Mutational analysis of an antibody Fv designed against a helix-turn-helix protein

The target was a helix-turn-helix protein from Betaproteobacteria, with the sequence: MTPLRIARKQKNLTQKALAQVVGVSQAHISMVESGSERASAQLAEKLVEVIGRKLITEEQVLYPERYQND

The starting Fv was: VH: EVQLVESGGGLVQPGGSLRLSCAASGFTFSDYDMNWVRQAPGKGLEWVSYISDSSLLIYYADSVKGRFTISRDNAKNSLYLQMNSLRAEDTAVYYCARFQPVSVGGTRYSVMAYWGQGTLVTVSS VL: DIVMTQSPLSLPVTPGEPASISCRSSQSLLESDGDNMLDWYLQKPGQSPQLLIYLASNRFSGVPDRFSGSGSGTDFTLKISRVEAEDVGVYYCMQNYELFTFGQGTRLEIK

Modelled complex:
Amino acid sequence: MTPLRIARKQKNLTQKALAQVVGVSQAHISMVESGSERASAQLAEKLVEVIGRKLITEEQVLYPERYQND
Amino acid sequence: EVQLVESGGGLVQPGGSLRLSCAASGFTFSDYDMNWVRQAPGKGLEWVSYISDSSLLIYYADSVKGRFTISRDNAKNSLYLQMNSLRAEDTAVYYCARFQPVSVGGTRYSVMAYWGQGTLVTVSS
Amino acid sequence: DIVMTQSPLSLPVTPGEPASISCRSSQSLLESDGDNMLDWYLQKPGQSPQLLIYLASNRFSGVPDRFSGSGSGTDFTLKISRVEAEDVGVYYCMQNYELFTFGQGTRLEIK
């Protein structure tokens, strides 16, 4: 589980619902979450703002590979 | 001890307005998402509204959209529901409920585990 | 909108016997990550609701193991293996796939 996926699920958000709130496709959220694509700095900032800094940091969004599954 | 105490209920005529409050204590209010849920006398539960800890995610049931406004003041540990253009079908006990994170496998989910005792709103001519 | 339909609406049970409550949704509650977005609540007489089961099958802390939840997609079941007097109340399913919708409730009574 990546930090973004854990934080999203704690907010009871589907990937589709989160994508709608931040203005991107569900597929893009899925790839950012898995680390297959890197979020832009702007997208990372909006994700942290919507989900909350206590659950997720911009570094955790941008560099999920630095945070092991836990 | 987590406590949620609703207030502000009462008798109001159709078309009137009322503001409900929910005072929170025993936890860090600013860390938690909140809901309003109502129950008409002798009837089932109906979710009314949700607000995230930051107030950036806000949702309403279709039955109240455009008439009710949820808000919170994290500095005062308080949740609010402004109810305008009230109708007879809005007559209910109104509960505030706090989301509680729970673990499921390696992930998380949030459930309405803590509820206040409710405040009665009666809309009648 | 997702409609939640419970059956039966009234359930008289002899103490010590099993009970089963059905909940059906108008569309699948199976989320892309494999979770069924369905919770169960009990409202005992004169009390606020309390959580029993979350994500179809997980017992909340302090809920007795005689309560179990099962199902997937559109069909869900809450089972009580041996009903006790303290289990009296109204049981609600609630979907959390798209906002929140409760079923109409099932009143469990001891006969």

The site comprised target residues Arg8 to Asn12, together with Met1, Val21, Glu49, Val50 and Lys54. Acidic Fv side chains faced its basic residues, CDR-H3 lay along Gln10 and Asn12, and CDR-H2 covered the valines. All structures and binding effects described here were computed, and none was tested experimentally. Numbering is sequential along each chain; Fv residues are labelled VH or VL, and unlabelled residues belong to the target. Each round modified the best design so far, termed the template.

Round 1 introduced VL Phe60Ala/Phe100Tyr, in CDR-L2 and CDR-L3, where neither phenylalanine had steady contact with the target. The predicted outcome was a gain in binding, and this design became the template. VL Ala60 made no lasting contact, while VL Tyr100 grazed Asn12. The added hydroxyl may have suited that polar neighbour, although the mutations were not tested separately.

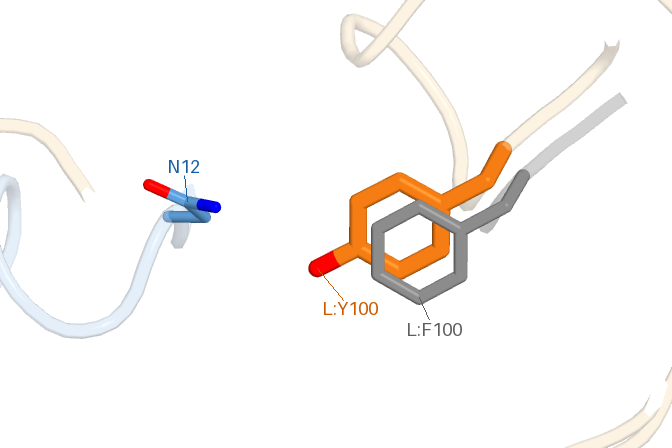
VL Phe100Tyr beside target Asn12, with the old side chain in gray, the new one in orange and the target in blue. Throughout, dashed lines are the polar contacts of just the one model drawn; a bond that most other predictions lack is treated as absent in the text.

Round 2 altered the binder by VH Leu57Ile/Val102Ile. The CDR-H2 leucine had rested against Val21 and Val50, while the CDR-H3 valine had no stable partner. The modelled grip loosened greatly. VH Ile57 retained only Val50, and VH Tyr109 left Asn12. Reduced packing may have contributed, but neither mutation could be singled out.

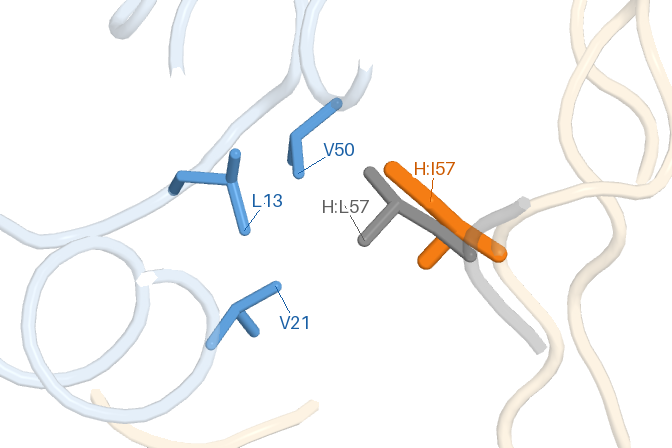
VH Leu57Ile with target Leu13, Val21 and Val50.

Round 3 tested VH Tyr109Asp/Ser110Ala in CDR-H3. The tyrosine had packed against Asn12, and the serine had hydrogen-bonded to the Gln10 backbone and, through its own backbone, to Asn12. Predicted affinity fell far below the template's. No reliable binding geometry emerged, possibly because an aromatic surface and a bonding hydroxyl were removed together.

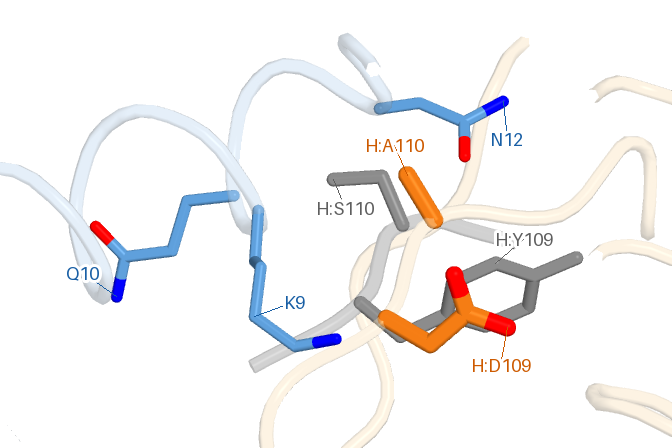
VH Tyr109Asp/Ser110Ala with target Lys9, Gln10 and Asn12.

Round 4 made VH Ser110Asn alone, replacing the serine bonded to Gln10 and Asn12. Against the template, the computed result was a large loss. The asparagine made the same kinds of hydrogen bond, so the contacts did not explain the result. A larger side chain may have fitted poorly so close to the target backbone.

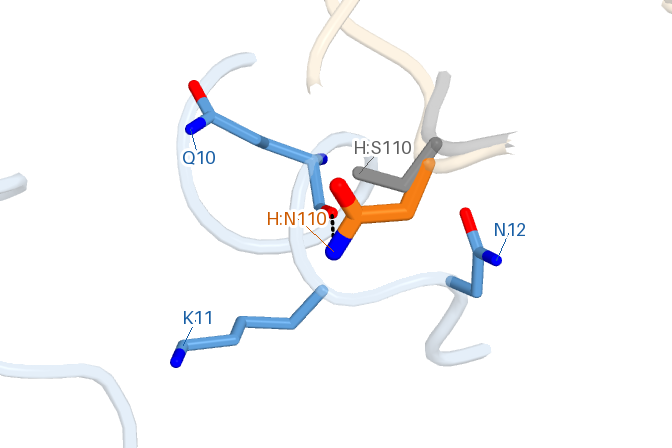
VH Ser110Asn with target Gln10, Lys11 and Asn12.

Round 5 applied VH Asp33Leu/Leu56Met. The CDR-H1 aspartate had formed a salt bridge with Lys11, and the CDR-H2 leucine had lain against Glu49. The predicted hold on the target weakened sharply. VH Leu33 offered Lys11 only nonpolar contact, while VH Met56 reached Glu49 and Val50. VH Tyr50 and VH Tyr59 gained contacts, but the VH Asp31 bridge to Lys54 and some CDR-H3 packing disappeared. Removing a countercharge from Lys11 was a plausible cost.

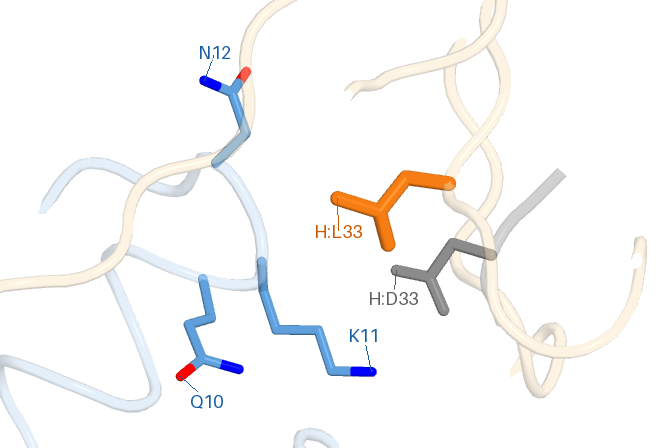
VH Asp33Leu with target Gln10, Lys11 and Asn12.

Round 6 combined VH Leu56Gly/Ser110Trp, changing the leucine beside Glu49 and the serine bonded to Gln10 and Asn12. Expected affinity was greatly diminished. The Fv could not be placed on the target with confidence. Tryptophan may have crowded the target backbone, while glycine offered no side chain for packing.

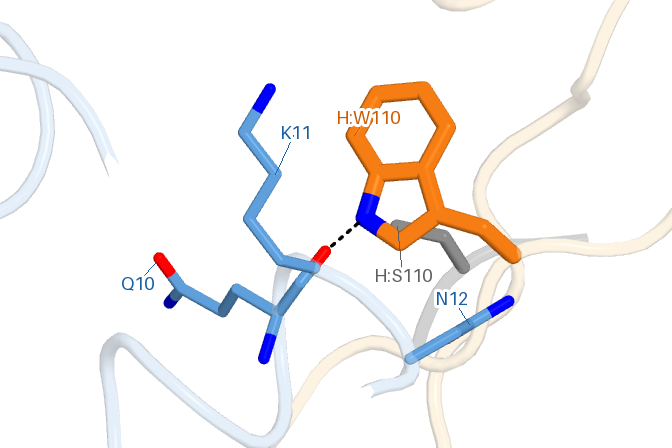
VH Ser110Trp with target Gln10, Lys11 and Asn12.

Round 7 introduced VH Leu57Lys/Arg108Pro. The leucine had covered Val21 and Val50, while the CDR-H3 arginine had touched Ile6 and hydrogen-bonded to Gln10. The modelled outcome was a heavy loss. VH Lys57 kept only Val50, and VH Pro108 lay against Met1, Ile6, Lys9 and Gln10. Hydrogen bonds appeared elsewhere, but VH Asp53, VH Leu56 and VH Pro101 lost contacts. Either a charge on the hydrophobic patch or a proline-constrained loop could have been responsible.

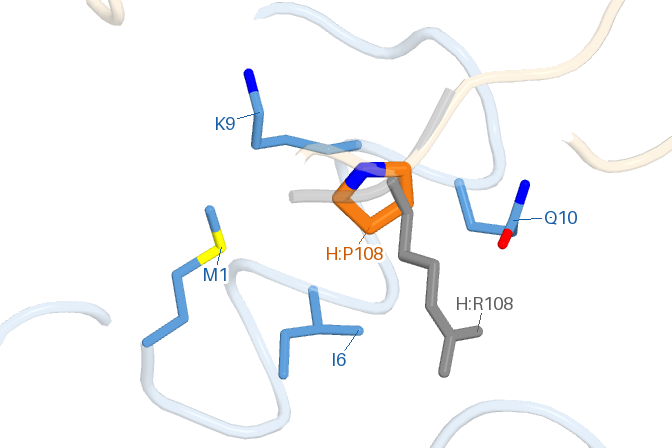
VH Arg108Pro with target Met1, Ile6, Lys9 and Gln10.

Round 8 made VH Asp53Glu/Pro101Glu, replacing a CDR-H2 aspartate paired with Lys11 and a CDR-H3 proline resting on Gln10. The computed grip loosened. Both glutamates kept those contacts, and VH Arg108 and VL Ser32 gained hydrogen bonds. However, VH Tyr109 lost Asn12 and VL Glu31 lost its bridge to Lys9, suggesting an unfavorable adjustment of the surrounding loops.

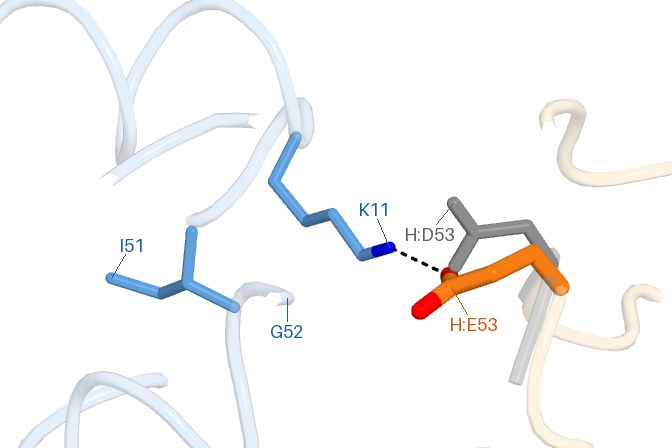
VH Asp53Glu with target Lys11, Ile51 and Gly52.

Round 9 tested VH Ser30Asp/VL Asp35Gln. The CDR-H1 serine had bonded to Lys54 through its backbone, and the CDR-L1 aspartate had formed a salt bridge with Lys9. Predicted affinity dropped steeply. VH Asp30 only brushed Lys54, and VL Gln35 had no consistent partner. Arg5 exchanged its bridge with VL Asp33 for a hydrogen bond with VL Ser32. Weaker charge pairing along CDR-L1 probably contributed.

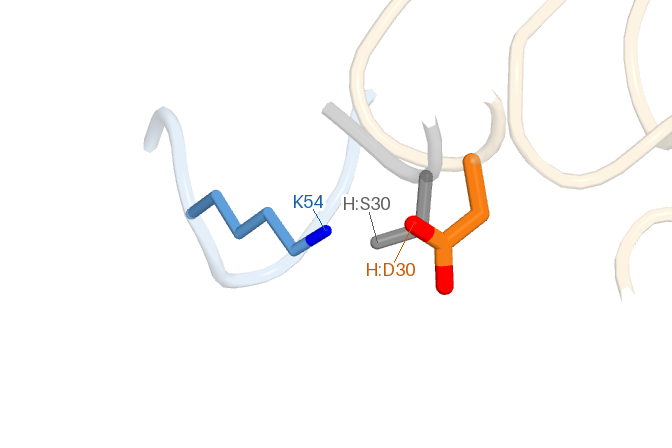
VH Ser30Asp with target Lys54.

Round 10 applied VH Ser110Asn/VL Asp33Asn. The serine had bonded to Gln10 and Asn12, and the CDR-L1 aspartate had paired with Arg5, Arg8 and Lys9. The prediction was a large loss relative to the template. The Fv shifted, placing VH Asn110 against Leu55 and VL Asn33 against Ile6. Because VH Ser110Asn had been costly alone, the effect of neutralizing VL Asp33 remained uncertain.

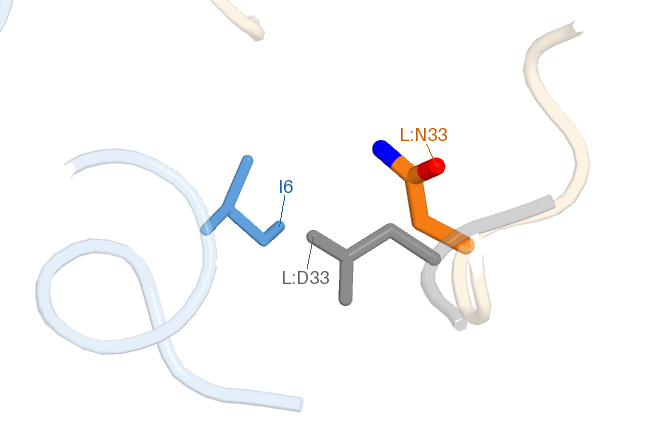
VL Asp33Asn with target Ile6, the old binder superimposed on the new pose.

Round 11 altered the binder by VH Asp53Tyr, at an aspartate that had bridged to Lys11. The modelled grip stayed about the same, and the template was kept. The tyrosine packed against Gly52 and Lys54 and hydrogen-bonded to the backbone of Arg53 and Lys54. These contacts may have offset the missing bridge, or the bridge may have contributed little.

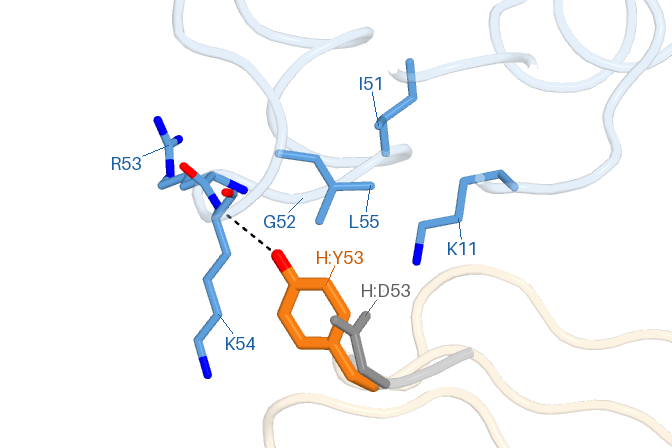
VH Asp53Tyr with target Lys11 and Ile51 through Leu55.

Round 12 introduced VL Glu31Asp in CDR-L1, where the glutamate had paired with Arg8 and Lys9. Computed affinity improved, and the design became the template. The aspartate bridged only to Lys9, so the contacts alone did not account for the gain. A shorter, less flexible acid may have been easier to hold in position.

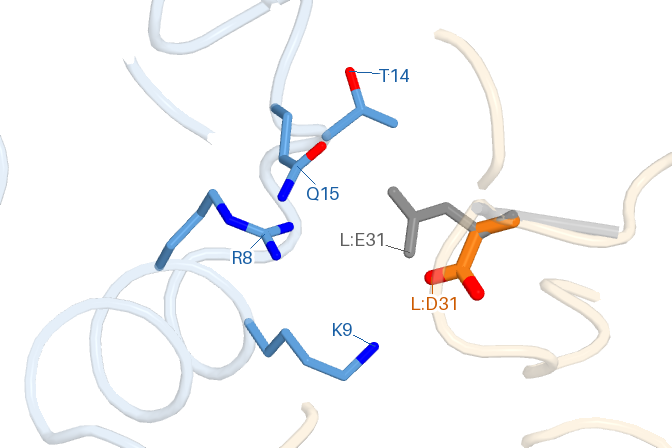
VL Glu31Asp with target Arg8, Lys9, Thr14 and Gln15.

Round 13 combined VH Pro101Asn/VL Asp33Trp. The proline had touched Gln10, and the aspartate had formed salt bridges with Arg5 and Lys9. The expected outcome was a severe loss of binding. The model gave no dependable arrangement of the complex. A bulky, uncharged ring may have suited the basic patch poorly, and removing the proline may have made CDR-H3 more mobile.

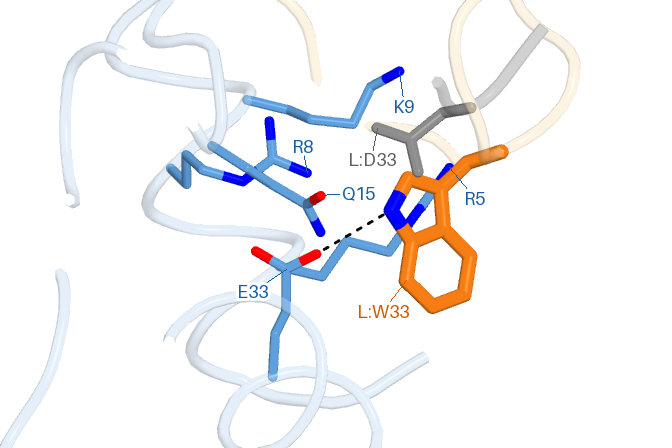
VL Asp33Trp with target Arg5, Arg8, Lys9, Gln15 and Glu33.

Round 14 made VH Asp53Val, again replacing the CDR-H2 partner of Lys11. The predicted hold was essentially unchanged, and the mutation was not carried forward. Valine made only marginal contact with Lys11, which suggested that this particular salt bridge was dispensable.

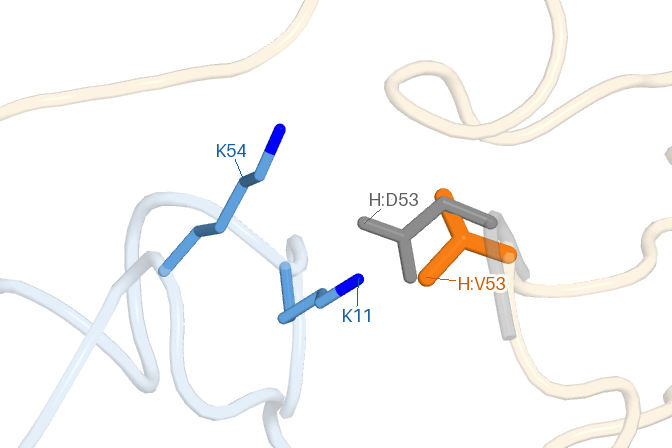
VH Asp53Val with target Lys11 and Lys54.

Round 15 tested VH Leu57Ile/Tyr59Phe in CDR-H2. The leucine had covered Val21 and Val50, and the tyrosine had lightly touched Leu13 and Val21. Predicted affinity rose above the template's, and both mutations were kept. VH Ile57 contacted Leu13, Val21 and Val50, VH Phe59 settled against Leu13, and VL Ser32 gained a hydrogen bond to Arg5. The pair probably covered the hydrophobic patch more fully. VH Leu57Ile had also been part of the large loss in round 2, so the accompanying mutations appeared to matter.

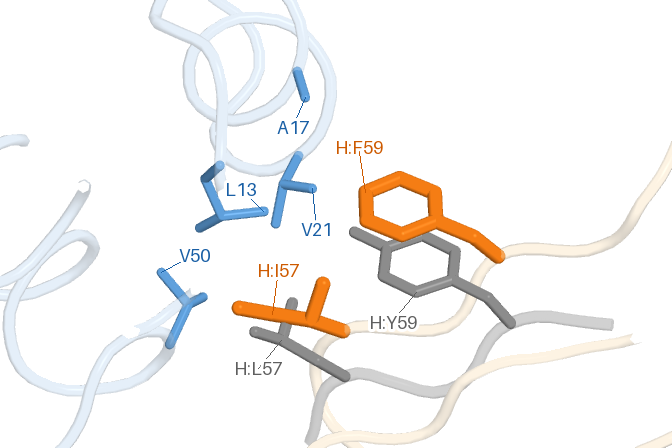
VH Leu57Ile/Tyr59Phe with target Leu13, Ala17, Val21 and Val50.

The best design carried VH Leu57Ile/Tyr59Phe and VL Glu31Asp/Phe60Ala/Phe100Tyr. It was predicted to bind far better than the starting Fv, and its interface was modelled with confidence.

Its sequence was: VH: EVQLVESGGGLVQPGGSLRLSCAASGFTFSDYDMNWVRQAPGKGLEWVSYISDSSLIIFYADSVKGRFTISRDNAKNSLYLQMNSLRAEDTAVYYCARFQPVSVGGTRYSVMAYWGQGTLVTVSS VL: DIVMTQSPLSLPVTPGEPASISCRSSQSLLDSDGDNMLDWYLQKPGQSPQLLIYLASNRASGVPDRFSGSGSGTDFTLKISRVEAEDVGVYYCMQNYELYTFGQGTRLEIK

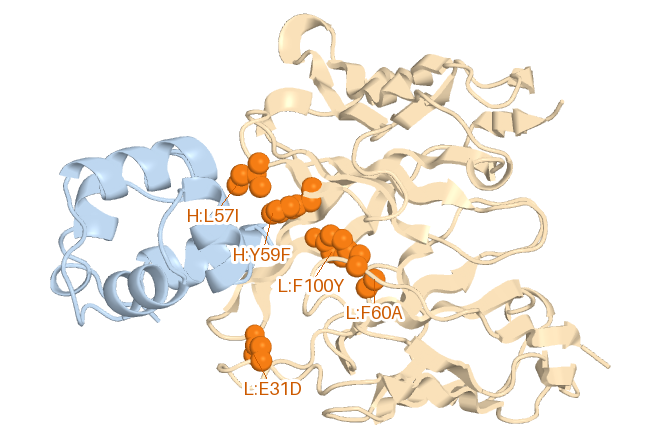
The whole final complex, with the target in pale blue, the Fv in pale orange and side chains that differ from the start as orange spheres.

Overall, the predictions favored acidic side chains opposite the target's basic residues. Aspartates at VL 31, 33 and 35 surrounded Lys9, with VL Asp33 also reaching Arg5, while VH Asp33 met Lys11 and VH Asp31 met Lys54. They also favored nonpolar cover for Leu13, Val21 and Val50, supplied by VH Leu56, VH Ile57 and VH Phe59. Along Gln10 and Asn12, the clearest preference was for a small serine at VH 110, accompanied by packing from VH Pro101, VH Arg108 and VH Tyr109 and a hydrogen bond from VL Tyr100. VH 53 was permissive, accepting tyrosine or valine. The models argued against replacing VH Ser110 and, on the weaker evidence of paired mutations, against removing the acids at VH 33, VL 33 or VL 35, placing a charge at VH 57, or changing the CDR-H3 residues that packed against the target.